# Mutating a minibinder against an ArsR family transcriptional regulator

The target was an ArsR family transcriptional regulator from Verrucomicrobiota.

Target sequence: MPPRSKSFPRLADPSSLVAIYKCLCDLNRLRILHLLREGPLCVCHLQETLGIGPTRTSQQLAFLRKHGMVEVRVCGQWRVYALPEKPGAALSANLACLQDCVTSYPQFAADRAKLAKVRKSICGPEL

Starting binder: PSERELLKMYLKFQKRFLKKMERERAAIRKAGGKVSEAEAAEFEARYQEFKLFIELSKEIIKKMQ

All structures and effects on binding described here were computed, and none was measured.

## I60M

I60M, in the binder's second helix, left predicted affinity about the same. Neither the starting design nor this mutant could be placed reliably on the target, so there were no contacts to compare. The starting design remained the current lead.

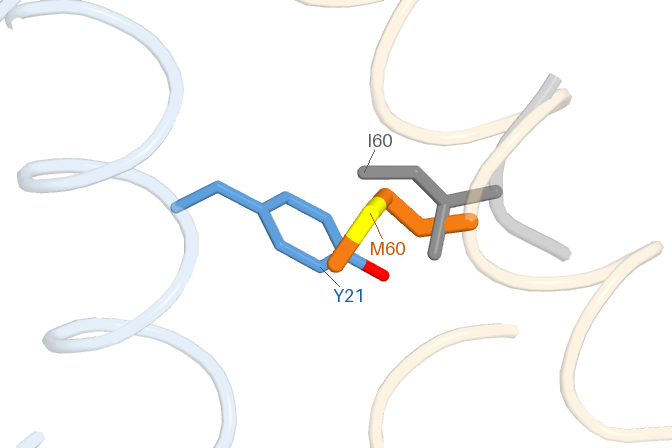
I60M with target Y21, showing the old side chain in gray, the new one in orange and the target in blue. In every panel, a dashed line is a polar contact in that particular model; the description keeps to bonds found in a majority of the models.

## F17Y

The calculation was essentially indifferent to F17Y in helix 1. Adding a hydroxyl to the ring left the binding mode unresolved, and the mutation was dropped.

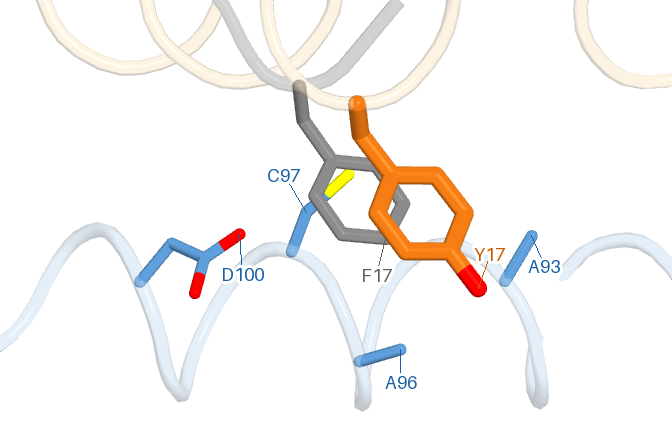
F17Y with target A93, A96, C97 and D100.

## F50N

Predicted affinity fell with F50N in helix 2. Trading a large aromatic side chain for a small amide may have removed useful hydrophobic surface, though no dependable structure supported that reading.

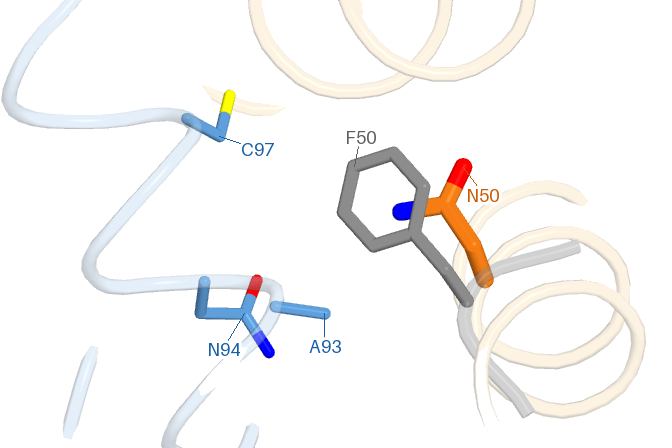
F50N with target A93, N94 and C97.

## K30A+L56Y+I60M

K30A+L56Y+I60M came out roughly level with the current lead and was not kept. It removed a charge from helix 1 and exchanged two aliphatic side chains on helix 2, without settling how the binder docked.

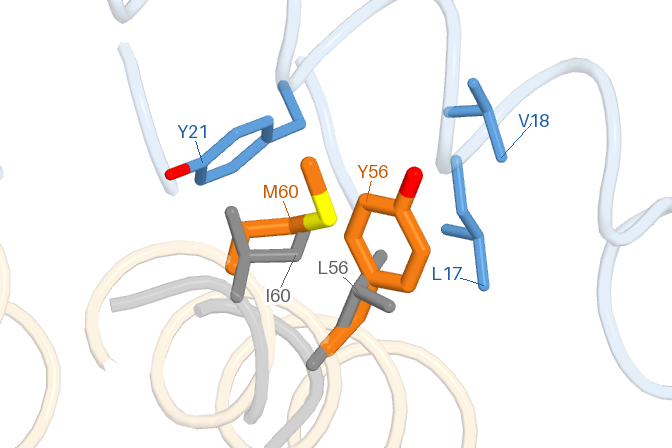
L56Y+I60M with target L17, V18 and Y21.

## F13R+F17R+E49N

The calculation disfavored F13R+F17R+E49N. Two helix 1 rings became charged arginines, and helix 2 lost an acid. A less hydrophobic face was a plausible cause, but the placement remained uncertain and the mutations could not be judged separately.

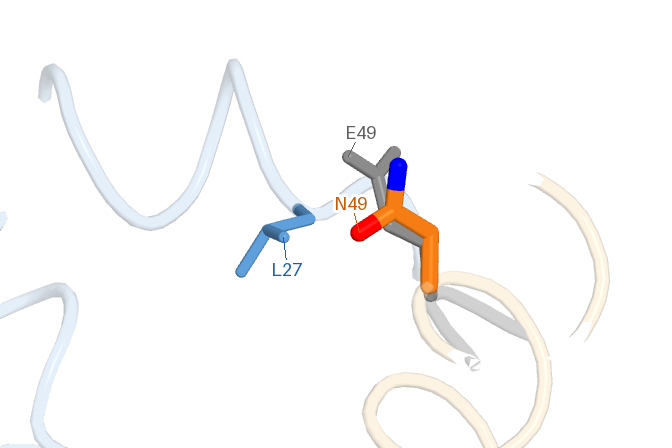
E49N with target L27, the old binder superimposed on the new pose.

## L6D+F17M+L52P

L6D+F17M+L52P brought a predicted loss. Proline lacks a backbone amide hydrogen and could have disturbed helix 2, while helix 1 gained a charge and lost a ring. Without a trustworthy complex, the cause stayed open.

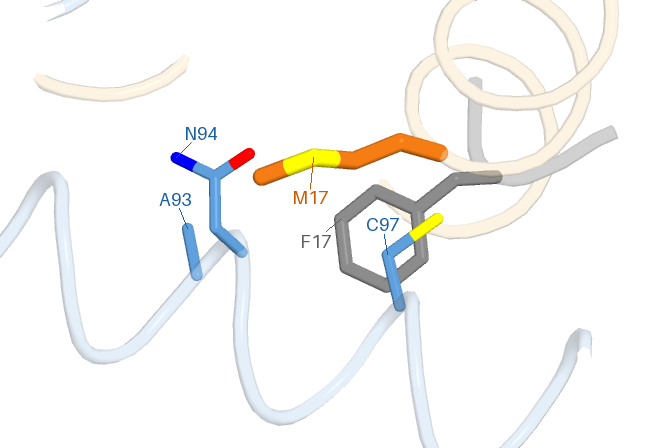
F17M with target A93, N94 and C97, the old binder superimposed on the new pose.

## R46K

Predicted affinity hardly moved with R46K. This helix 2 swap preserved the positive charge, the docking stayed ambiguous, and the starting design was still the current lead.

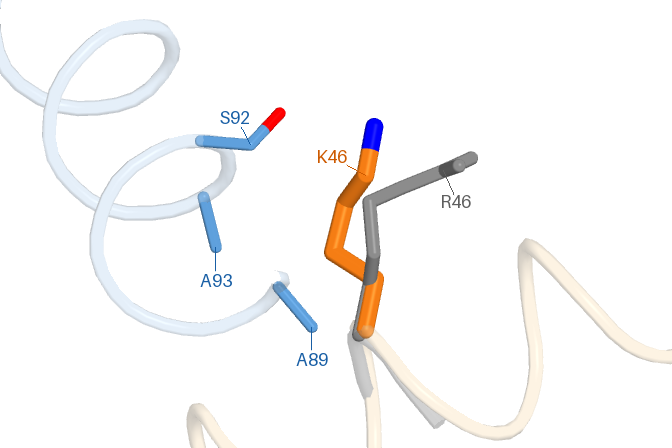
R46K with target A89, S92 and A93.

## E42D+A45L+L56Y

With E42D+A45L+L56Y, all in helix 2, predicted affinity rose, and this mutant became the current lead. The binder now had a credible position on the target. Its L45 lay against target P9, L11 and A89, and its Y56 against target L17, while D42 made no consistent contact.

The larger side chains at 45 and 56 may have supplied enough hydrophobic surface to seat the helix. No single mutation could be credited, and L56Y had already appeared in a neutral combination.

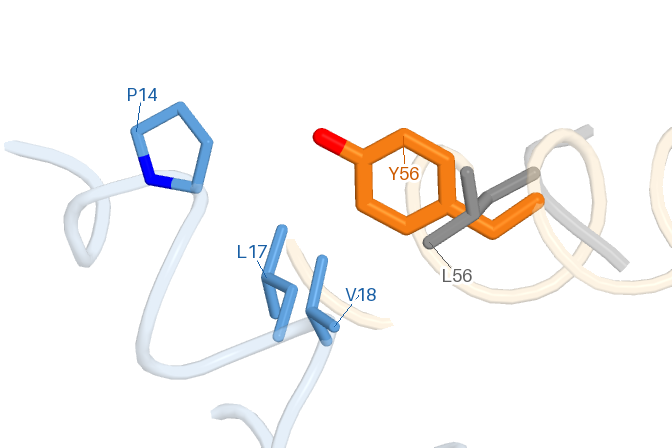
L56Y with target P14, L17 and V18.

## F13Y

F13Y in helix 1 gave a predicted gain and was carried forward. Phenylalanine had rested on target C101 and S104. Tyrosine kept both, reached target Y105 and formed a hydrogen bond to the S104 backbone, suggesting that this spot suited a ring with a polar tip.

The binder also shifted. Its Y10 met target L30 and its F53 met target C25, while some contacts disappeared, including a hydrogen bond from Y10 to the backbone of target N94.

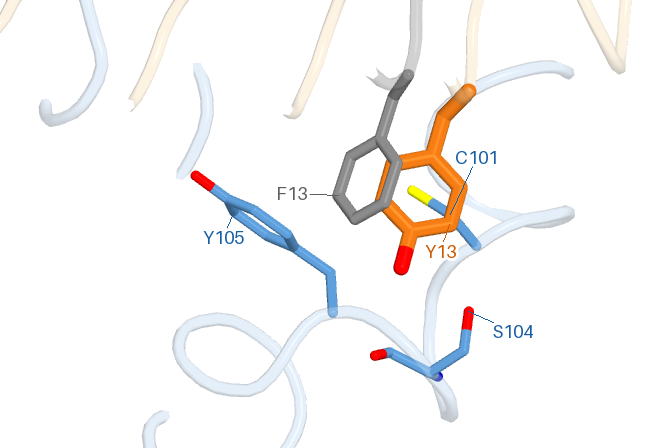
F13Y with target C101, S104 and Y105.

## F17Y on the current lead

In this background, F17Y made predicted affinity fall sharply. Binder F17 had covered target A96, C97 and D100, whereas tyrosine sat on A93, A96 and C97. The binder moved, separating its K20 from target D100 and costing Y13 both its hydrogen bond and its contact with target Y105.

The hydroxyl probably fitted poorly on this largely nonpolar patch. Its earlier neutrality may simply have reflected a starting design with no settled interface to disrupt.

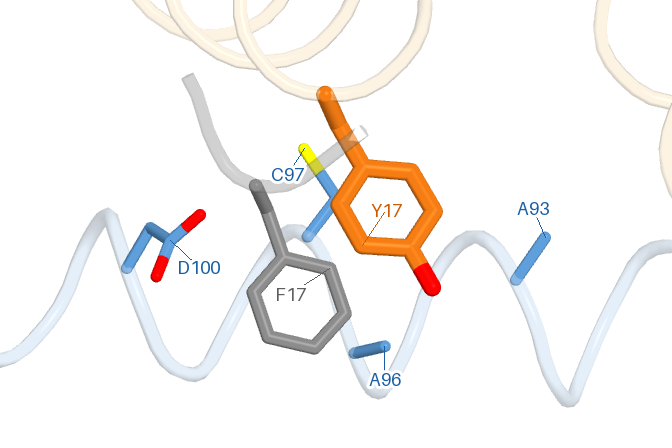
F17Y with target A93, A96, C97 and D100.

## E49N

On its own, E49N in helix 2 was far inferior by the score. The glutamate had contacted target A89 and A90, with its backbone hydrogen-bonded to target Y21. Asparagine retained the alanines but lost that bond, instead touching target L11 and bonding to the backbone of target A12.

In the altered pose, binder Y10 left target L30 and binder F53 left target C25. The new contacts apparently did not make up for this rearrangement.

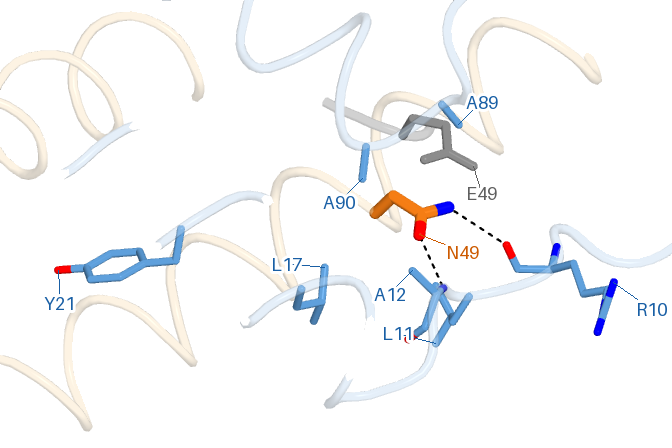
E49N with target L11, A12, Y21, A89 and A90.

## M9E+F17Q+F53L

A large predicted loss followed M9E+F17Q+F53L, and the binder no longer docked convincingly. In the current lead, M9 touched target Y105, F17 covered the patch around target C97, and F53 on helix 2 nestled among target Y21, L24, C25 and N94. Making the first two polar while shrinking the third probably eroded hydrophobic packing on both helices.

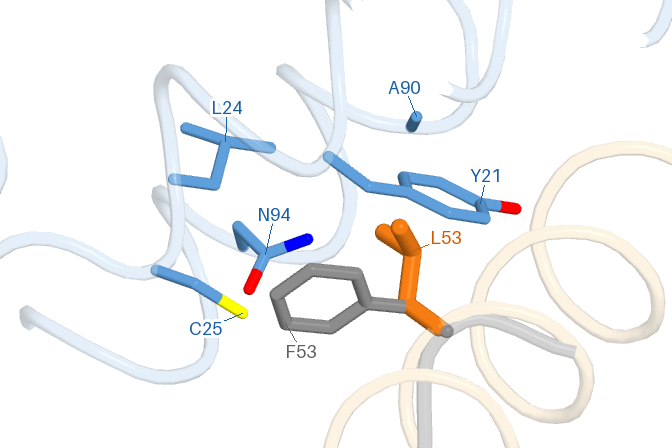
F53L with target Y21, L24, C25 and N94, the mutant superimposed on the earlier pose.

## F53L+Y56A+I60E

F53L+Y56A+I60E was strongly disfavored by the calculation and also lacked a reliable binding mode. Binder F53 and Y56 had both leaned on target Y21 and C25, while I60 had no persistent partner. Removing neighboring rings from helix 2 seemed the likeliest cause, although the new charge at 60 could have contributed.

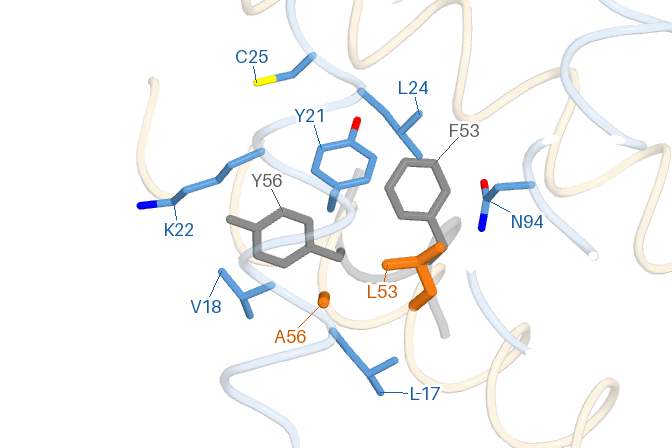
F53L+Y56A with target Y21, K22, L24, C25 and N94.

## L6D

Predicted affinity increased greatly with L6D, near the start of helix 1, and this mutant became the current lead. Both leucine and aspartate contacted target L27, so that contact did not explain the gain.

Elsewhere, binder L7 picked up target D26, binder Q14 reached target C97, and binder Y10 exchanged target C97 and L98 for L27. Aspartate may have let the nearby side chains settle more favorably. The earlier loss with L6D+F17M+L52P had thus been a poor guide to L6D in this setting.

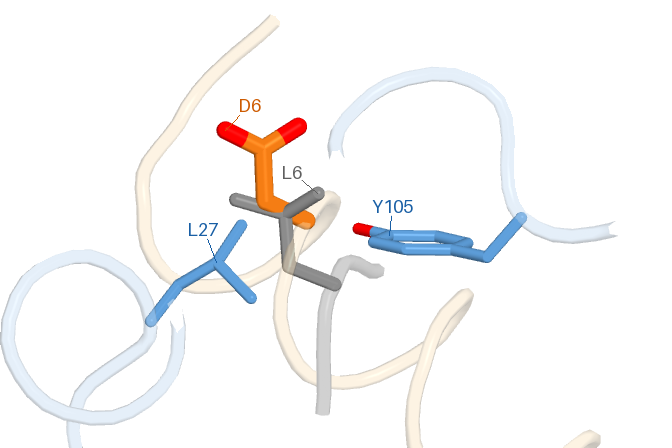
L6D with target L27 and Y105.

## Y13P+Q14H+F53Y

For Y13P+Q14H+F53Y, predicted affinity decreased steeply. Proline at 13 still touched target C101 and S104 but lost Y105 and the bond to the S104 backbone, and it may have distorted helix 1. Binder Y10 also lost target C101 and F108.

Binder H14 kept the contact with target C97, and binder Y53 added hydrogen bonds to target N94 and the L24 backbone. Those bonds did not rescue the combination, and the effect of F53Y alone remained unknown.

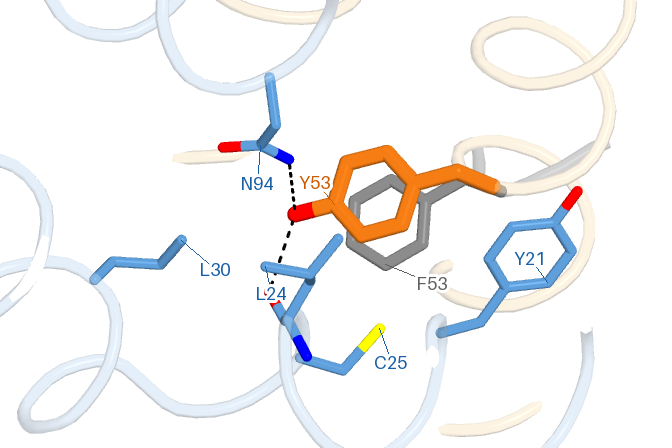
F53Y with target Y21, L24, C25, L30 and N94.

## D6V

D6V was inferior to the current lead by the score. Valine touched target C25 and D26 as well as L27, but the binder shifted, pulling its L7 off target D26 and its Y10 off target L27.

The loss came even though binder E3 no longer sat close to the like-charged target D26. The seating of helix 1 seemed to matter more than extra hydrophobic contact at position 6.

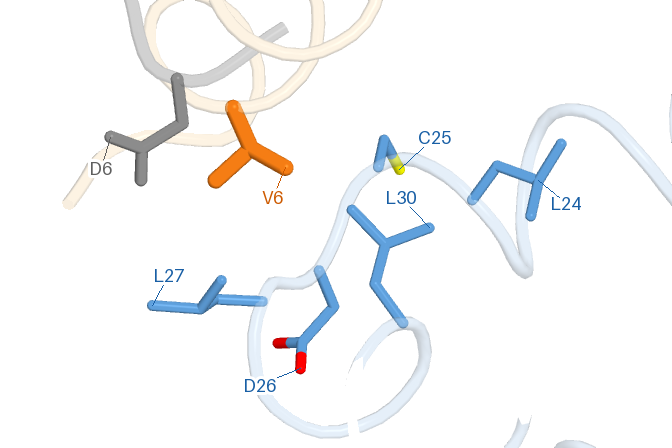
D6V with target C25, D26 and L27, the old binder superimposed on the new pose.

## Y13F

The reversion Y13F produced a large predicted loss. Phenylalanine still lay against target C101, S104 and Y105, but could not hydrogen-bond to the S104 backbone. Binder Y10 also lost target L27. Since only a hydroxyl had been removed, this was the clearest evidence that the hydrogen bond mattered.

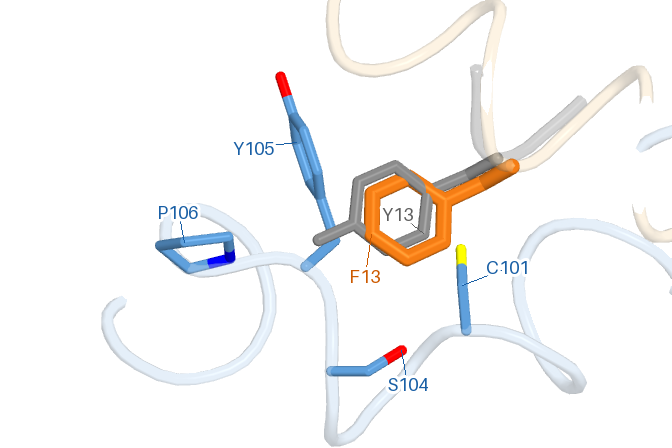
Y13F with target C101, S104, Y105 and P106.

## D6S+Y13D+L52Y

The calculation heavily disfavored D6S+Y13D+L52Y. Serine at 6 left target L27 and only grazed C25. Aspartate at 13 hydrogen-bonded to target S104, but lacked tyrosine's bond to that residue's backbone and its contact with Y105. On helix 2, position 52 moved from target Y21 to M1, P2, R4 and L17, bonding to the P2 backbone as the binder shifted.

Losing D6 and Y13 had each been costly alone, which could account for the result without implicating L52Y.

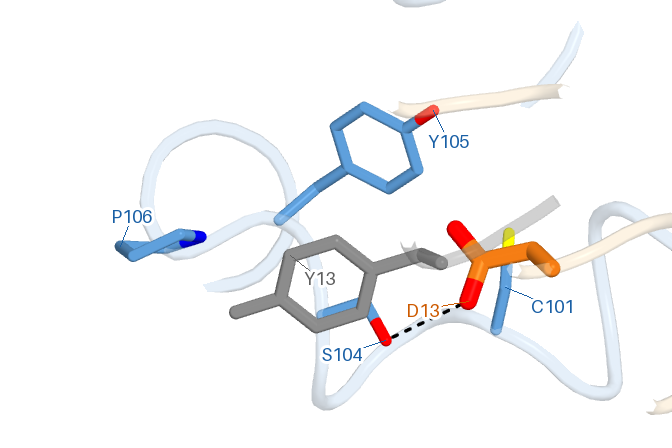
Y13D with target C101, S104, Y105 and P106.

## L6D+F13Y+E42D+A45L+L56Y

The best design overall carried L6D+F13Y+E42D+A45L+L56Y. Its predicted affinity was far above that of the start, and its interface was modelled with confidence.

Final binder: PSEREDLKMYLKYQKRFLKKMERERAAIRKAGGKVSEAEAADFELRYQEFKLFIEYSKEIIKKMQ

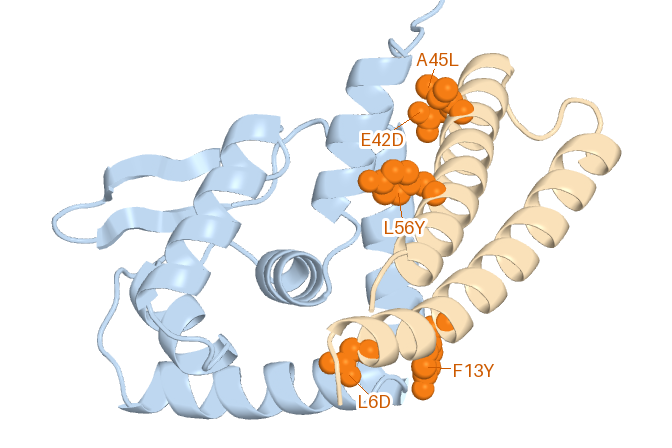
The whole final complex, with the target in pale blue, the binder in pale orange and side chains that differ from the start as orange spheres.

## What the target wanted from a binder

The predictions favored two helices presenting an aromatic face, supported by well-placed polar groups. On helix 1, that meant tyrosine at 13 to reach the backbone of target S104, phenylalanine at 17 against target A96 and C97, and aspartate over leucine or valine at 6. Binder Y10 contacted target L27, L30, C101, Y105 and F108, and binder K20 formed a salt bridge with target D100, although neither position was varied.

On helix 2, glutamate was preferred to asparagine at 49, beside target A89 and A90. Binder L52, F53 and Y56 gathered around target Y21, binder F50 covered target A93, N94 and C97, and binder L45 met target A89. Large hydrophobic side chains appeared to suit these positions, though most of that evidence came from combined mutations.

The predictions argued against removing the hydroxyl at 13, adding one at 17, or stripping rings from the binding face, and more tentatively against proline within either helix. They also disfavored mutants that picked up new local contacts while displacing the binder from those it already had.